# Substitutions in a nanobody designed against a DUF2249 domain-containing protein

The target was a DUF2249 domain-containing protein from Ignavibacteriota.

Target sequence: MTFTAPEWVKENKTAFEYDAQLDLMKGIHPLNFVLSKMEELQSDEIFVLKTGFVPQPLIDKMNELGYQTFTEVVSTSLFHTYIKK

Starting nanobody: EVQLVESGGGLVQPGGSLRLSCAASGRTFRATFMGWYRQAPGKGRELVAGIIVGQNATGYADSVKGRFTISRDNAKNTLYLQMNSLRPEDTAVYYCAFPVQIGGGLFAPSKEYWGQGTLVTVSS

Co-folded model of the target and the binder:
Amino acid sequence: MTFTAPEWVKENKTAFEYDAQLDLMKGIHPLNFVLSKMEELQSDEIFVLKTGFVPQPLIDKMNELGYQTFTEVVSTSLFHTYIKK
Amino acid sequence: EVQLVESGGGLVQPGGSLRLSCAASGRTFRATFMGWYRQAPGKGRELVAGIIVGQNATGYADSVKGRFTISRDNAKNTLYLQMNSLRPEDTAVYYCAFPVQIGGGLFAPSKEYWGQGTLVTVSS
Repeated sequence: MTFTAPEWVKENKTAFEYDAQLDLMKGIHPLNFVLSKMEELQSDEIFVLKTGFVPQPLIDKMNELGYQTFTEVVSTSLFHTYIKK
Repeated sequence: EVQLVESGGGLVQPGGSLRLSCAASGRTFRATFMGWYRQAPGKGRELVAGIIVGQNATGYADSVKGRFTISRDNAKNTLYLQMNSLRPEDTAVYYCAFPVQIGGGLFAPSKEYWGQGTLVTVSS
């Protein structure tokens, strides 16, 4: 599945990836982990969150905190959300 | 509740075109993703085209890129799939689906609303 990504997705290095699918199936909501990793990121690095759905409330929260986001569909029931400072 | 009804399927020759529609009815909702899926006989359901609503971004499976175009009207009640240069391997039941987030949590799951499907047959 191909979506047109912003240049910052292509121009910046992925520093961390997190596949949240299993934790979310167990009802574990890893907000603190995501926030902690975002604080560790450099301004030219990307955190990639992997989910089975578009995590719109998390996307809204990241945008409110001033982070940039981009979400793409990779395959059936697999979404990647790219987050940058 | 939201109800989805697909239409526009049929029998078409290879190289032909069809336009599928997905009409949404029922309560007002905010979809975050709108997709067209297909299921060929004996195969799993696959995503062929999608719109990520908050980004107004469209994407396509490699097998249909350049041939299919997804769109929606401004009222957001109808999703379309324009299918050009159809091939026998495009034969499938086509479904629309609109996952709608339920609840208020940051990782709130989506409820998927699916149509009943519309059959597309591409044959000589």

All structures and binding effects here were computed rather than measured, and may be mistaken.

## CDR3 and the CDR1 and CDR2 contacts

The first variant was p.Phe107Leu/p.Ala108Lys, in CDR3 (nanobody numbering is sequential along the chain). Phe107 had rested against the target's Leu24, His29, Pro30 and Leu58, while Ala108 grazed its Phe53. Predicted affinity was essentially unchanged, and the starting design was retained. Leu107 kept most of those partners, trading His29 for Pro55, and Lys108 still only brushed Phe53. This greasy patch apparently accepted an aliphatic side chain as well as a ring.

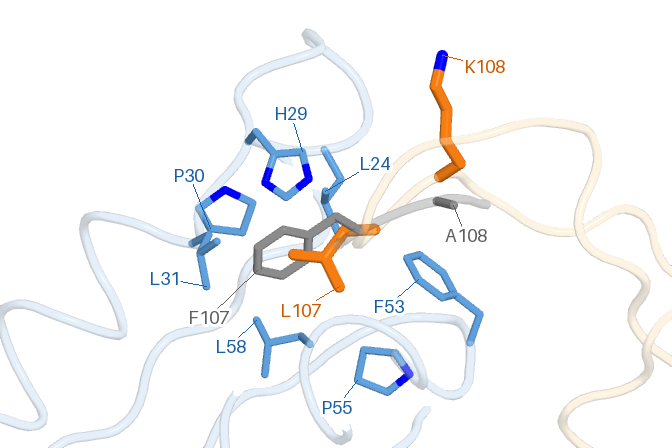
The p.Phe107Leu/p.Ala108Lys substitutions near target Leu24, Pro30, Phe53 and Leu58, with old side chains in gray, new ones in orange and target residues in blue. Each close-up shows one of several predicted models, with close polar atoms joined by dashes; the description keeps to bonds found in a majority of the models.

In p.Arg30Lys/p.Gly59Glu, the replaced residues had only skimmed the target: CDR1 Arg30 at Gln56, and CDR2 Gly59 at Met1, Thr2 and Phe3. The variant scored below the starting design. No reliable binding mode emerged. Arginine to lysine is conservative, so a glutamate crowding the target's N-terminus seemed the likelier cause.

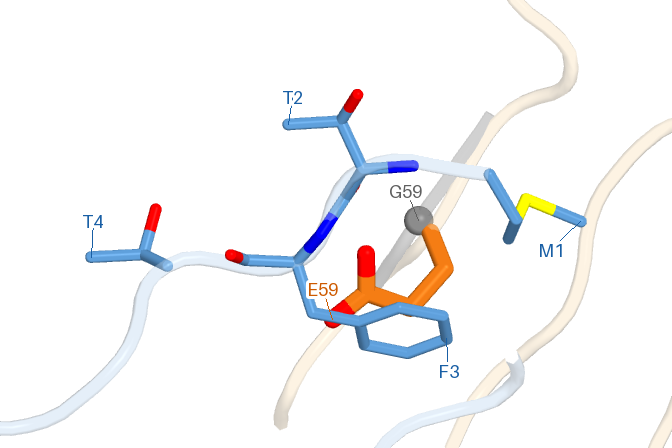
The p.Gly59Glu substitution beside target residues Met1 to Thr4, with the variant overlaid on the earlier design's pose.

The pair p.Gly54Asn/p.Leu106Tyr changed a CDR2 glycine with no stable target contact and a CDR3 leucine lying against the target's Leu31, Pro57 and Leu58. Predicted affinity rose, making this the best design so far. Asn54 lay against target Gln56 and hydrogen-bonded to it, while Tyr106 kept the leucine's partners and also reached Lys61. An amide suits a glutamine partner, and a longer aromatic side chain can cover more of a helix, so either substitution could have contributed.

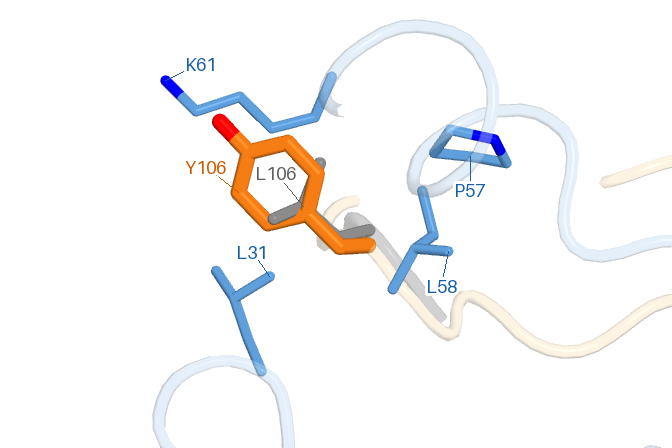
The p.Leu106Tyr substitution among target Leu31, Pro57, Leu58 and Lys61.

Built on that design, p.Gly59Pro/p.Tyr106Arg replaced the glycine by the target's N-terminus and the tyrosine touching its Leu31, Pro57, Leu58 and Lys61. It was predicted to bind far worse. Its placement was uncertain, but proline may have strained the nanobody backbone, and arginine would have brought positive charge to a largely nonpolar patch beside a lysine.

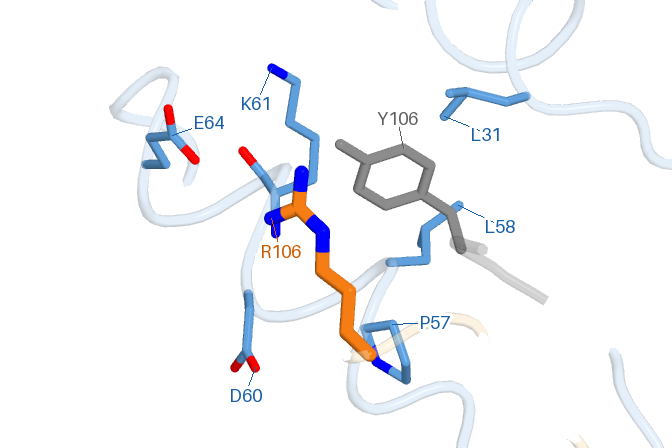
The p.Tyr106Arg substitution near target Leu31, Pro57, Leu58 and Lys61, with the variant overlaid on the earlier design's pose.

With p.Tyr106Leu/p.Ser110Gly, the same tyrosine reverted to leucine, and CDR3 lost a serine that had lightly touched target Phe53. Predicted affinity fell steeply. There was no dependable model of the complex. Leucine had been workable in the starting design, which suggested that Gly110 loosened the loop, although losing the tyrosine may also have mattered.

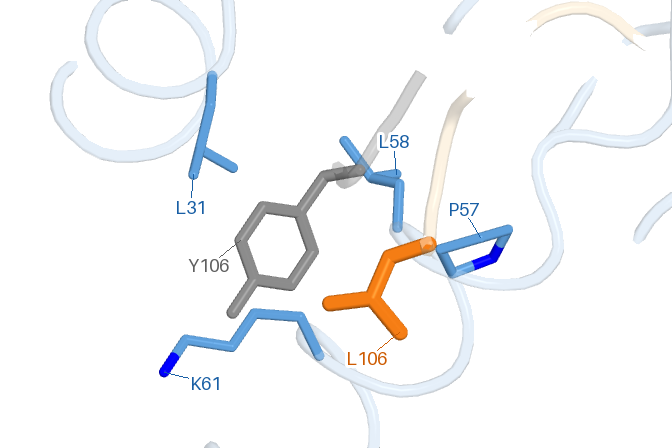
The p.Tyr106Leu substitution near target Leu31, Pro57, Leu58 and Lys61, with the variant overlaid on the earlier design's pose.

The single substitution p.Phe107Tyr added a hydroxyl to a ring that, in the best design so far, nestled among the target's Leu24, Pro30, Leu31, Leu49, Thr51 and Leu58. This variant scored below that design. Its contacts could not be assigned with confidence. Since leucine had been tolerated here, the pocket probably objected to the extra length or to burying a polar group.

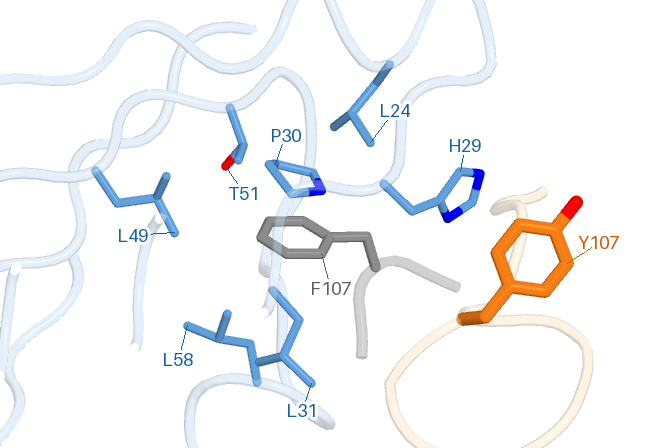
The p.Phe107Tyr substitution amid target Leu24, Pro30, Leu31, Leu49 and Leu58, with the variant overlaid on the earlier design's pose.

## Positions near the target's N-terminus and Phe53

Two charges arrived with p.Gly59Asp/p.Ser110Lys, where the old residues had brushed the target's first three residues and its Phe53, respectively. The result was predicted to bind much worse than the best design so far. No convincing pose was found. Both sites may have lacked room for a larger, charged side chain, but their effects could not be separated.

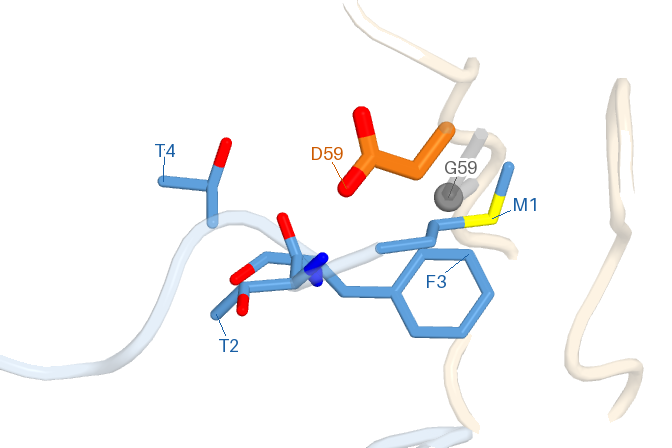
The p.Gly59Asp substitution beside target Met1, Thr2, Phe3 and Thr4.

The variant p.Gly59Asn/p.Ala108Leu altered that same glycine and the alanine at the edge of target Phe53. Predicted affinity fell, and the complex could not be modelled reliably. Position 108 had earlier accommodated lysine, so suspicion rested more on position 59, where even an uncharged side chain might not fit.

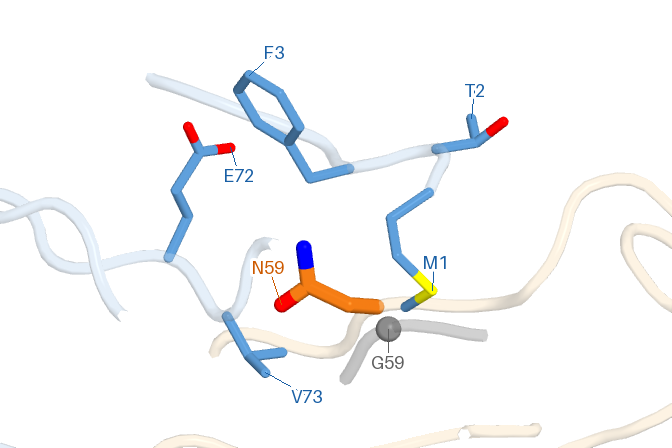
The p.Gly59Asn substitution near target Met1, Thr2, Phe3, Glu72 and Val73.

In CDR2, p.Gly50Ile replaced a glycine in faint contact with the target's Met1 and Phe3. It was predicted to bind worse than the best design so far, and its orientation on the target was unresolved. Although those neighbours were hydrophobic, a branched side chain may have occupied space that they, or nearby nanobody residues, needed.

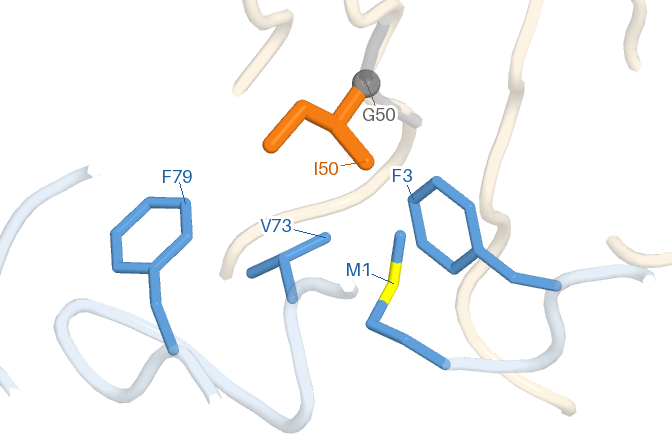
The p.Gly50Ile substitution near target Met1, Phe3, Val73 and Phe79, with the variant overlaid on the earlier design's pose.

## The target's strands and the surrounding nanobody loops

Two phenylalanines were exchanged in p.Phe33Val/p.Phe107Asn. CDR1 Phe33 had lain on the target's strand residues Val73 and Phe79, and Phe107 had filled the pocket around its Leu24 and Leu58. The variant scored far below the best design so far. It gave no trustworthy pose; presumably valine covered less of the strands, while asparagine was a poor match for a leucine-lined pocket.

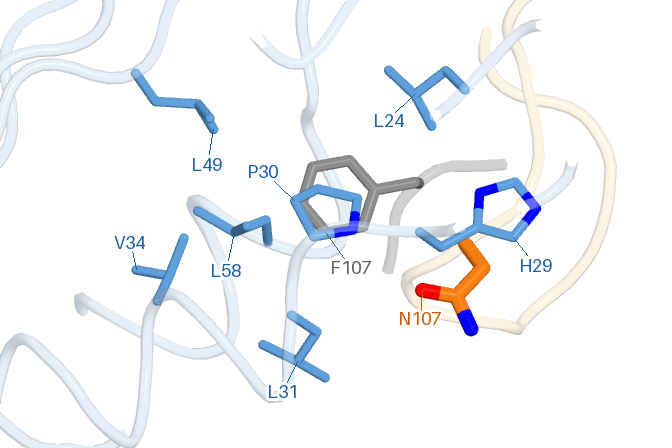
The p.Phe107Asn substitution among target Leu24, Pro30, Leu31, Val34, Leu49 and Leu58.

The pair p.Phe33Asn/p.Gly105Arg again removed the ring from target Val73 and Phe79, and replaced a CDR3 glycine that skimmed target Pro57. Predicted affinity dropped sharply, leaving the new contacts undefined. A small amide would poorly replace aromatic packing, and arginine might also have disturbed the loop just before Tyr106.

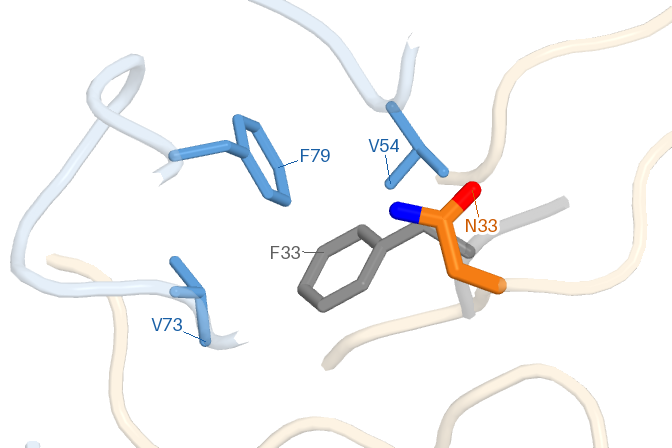
The p.Phe33Asn substitution near target Val54, Val73 and Phe79, with the variant overlaid on the earlier design's pose.

In p.Gly50Met/p.Ser110Ile, larger hydrophobic residues took the places of the glycine near target Met1 and Phe3 and the serine near target Phe53. This variant was predicted to bind far worse. No well-defined complex was obtained. Crowding at position 50 would agree with the isoleucine result there, and Ser110, by now replaced in three low-scoring pairs, may have helped shape CDR3.

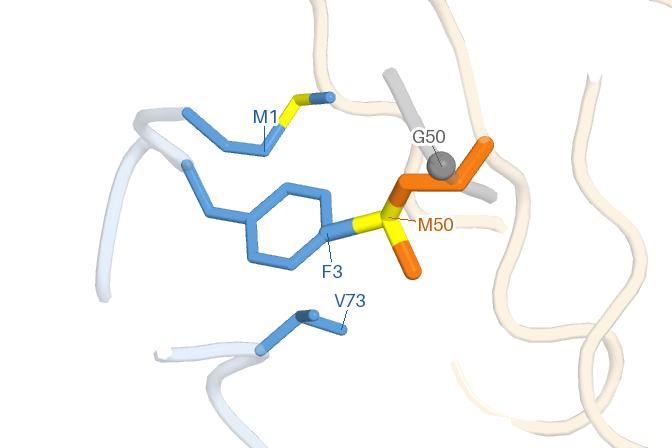
The p.Gly50Met substitution near target Met1, Phe3 and Val73.

The substitution p.Phe29Asp changed a CDR1 residue that had no persistent contact with the target. The variant scored above the best design so far and took its place. Asp29 made no lasting contact either, but elsewhere nanobody Ile52 gained packing against target Glu72, and nanobody Gln101 against target Pro57. The loops may have settled differently, though the contacts offered no direct explanation.

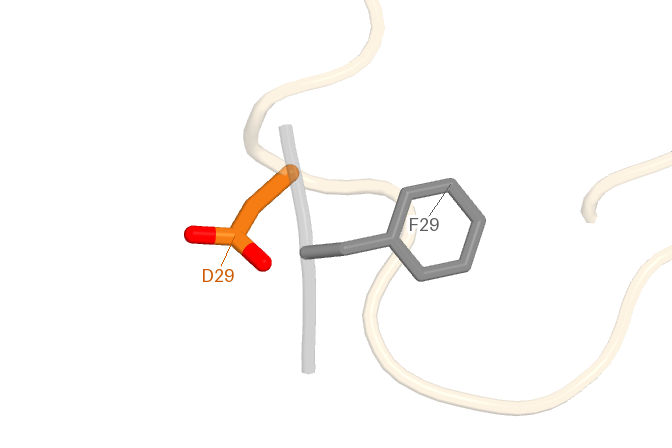
The p.Phe29Asp substitution, with no target residue close enough to be drawn.

On the Asp29 background, p.Phe33Val/p.Gly59Met replaced the ring on target Val73 and Phe79 and the glycine beside the target's N-terminus. Predicted affinity fell a long way, and no credible binding mode remained. Lost aromatic packing and crowding at position 59 were both plausible causes.

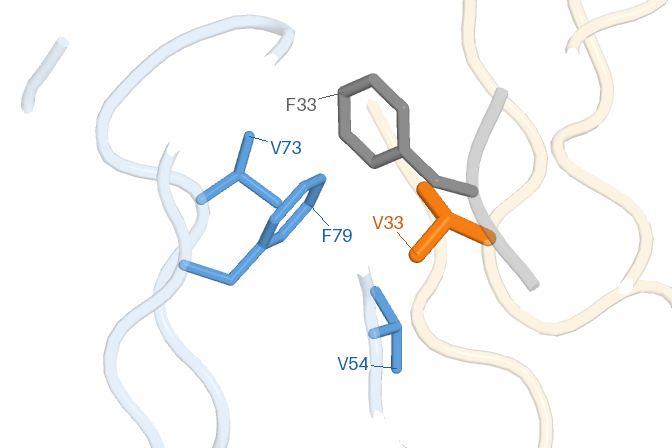
The p.Phe33Val substitution near target Val54, Val73 and Phe79.

Alone, p.Gly59His altered the glycine that grazed target Met1, Thr2 and Phe3. It scored far below the best design so far. His59 packed against target Val73, as did nanobody Ile52, but Ile52 lost target Phe3 and Phe79, and framework Leu47 lost target Met1. The added side chain seemed to displace the target's N-terminal segment, consistent with the lower scores of every other variant that replaced Gly59.

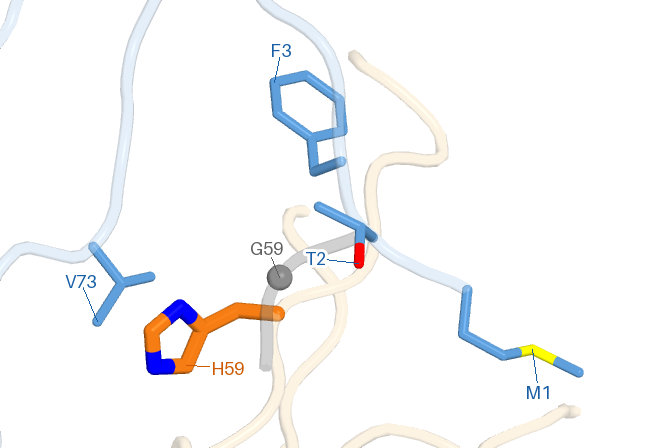
The p.Gly59His substitution near target Met1, Thr2, Phe3 and Val73.

The pair p.Pro99Asp/p.Gly104Ser changed two CDR3 residues, neither in steady contact with the target. Predicted affinity rose greatly, and both substitutions were kept. Asp99 only grazed target Phe79, and Ser104 formed no stable contact, so direct interactions did not account for the gain. Replacing proline and glycine changes the shapes a backbone can adopt, which may have positioned Tyr106 and Phe107 more favorably; neither substitution was tested alone.

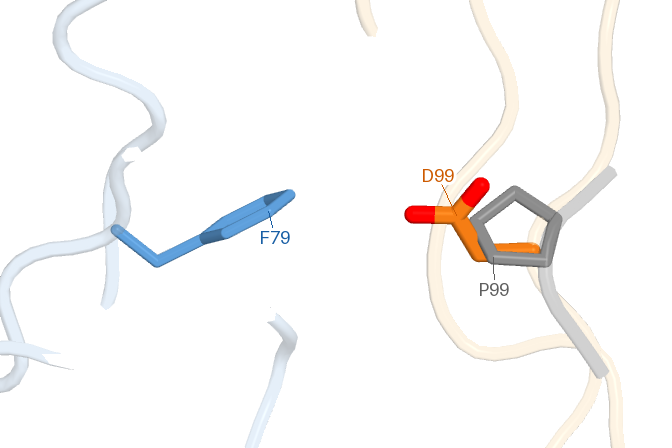
The p.Pro99Asp substitution beside target Phe79.

## The assembled interface

That variant was the best overall, carrying p.Phe29Asp/p.Gly54Asn/p.Pro99Asp/p.Gly104Ser/p.Leu106Tyr. It was predicted to bind far better than the starting nanobody, with a confidently modelled interface.

Final nanobody: EVQLVESGGGLVQPGGSLRLSCAASGRTDRATFMGWYRQAPGKGRELVAGIIVNQNATGYADSVKGRFTISRDNAKNTLYLQMNSLRPEDTAVYYCAFDVQIGSGYFAPSKEYWGQGTLVTVSS

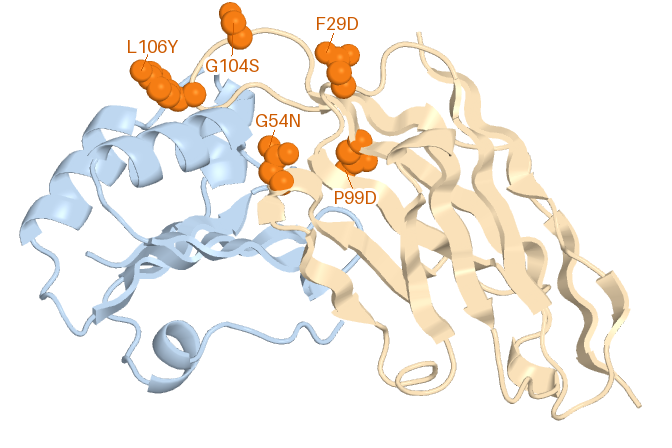
The whole final complex, with the target in pale blue, the nanobody in pale orange and side chains that differ from the start as orange spheres.

## What the predictions favored

The predictions favored a nonpolar residue at nanobody position 107, in the pocket formed by target Leu24, Pro30, Leu31, Leu49 and Leu58. Phenylalanine or leucine served, whereas tyrosine scored lower. Beside it, Tyr106 covered target Leu31, Leu58 and Lys61. Every variant lacking Phe33, the ring on target Val73 and Phe79, scored far lower, though each carried a second substitution.

Nanobody Leu47, Ile52 and Ala57 supplied hydrophobic packing around the target's N-terminus and strands. Polar residues fitted where they had hydrogen-bond partners: Asn54 with target Gln56, Gln55 with target Thr71, and Asp62 and the Tyr60 backbone with target Thr2. Of these residues, only Asn54 came from a substitution, and the others were never varied.

The predictions argued against adding side chains at Gly50 and Gly59 and, less certainly, against replacing Ser110 or putting arginine at 106. They favored keeping the hydrophobic anchors and the room around the target's N-terminus, together with Asp29 and the Asp99/Ser104 pair, polar loop residues that hardly touched the target at all.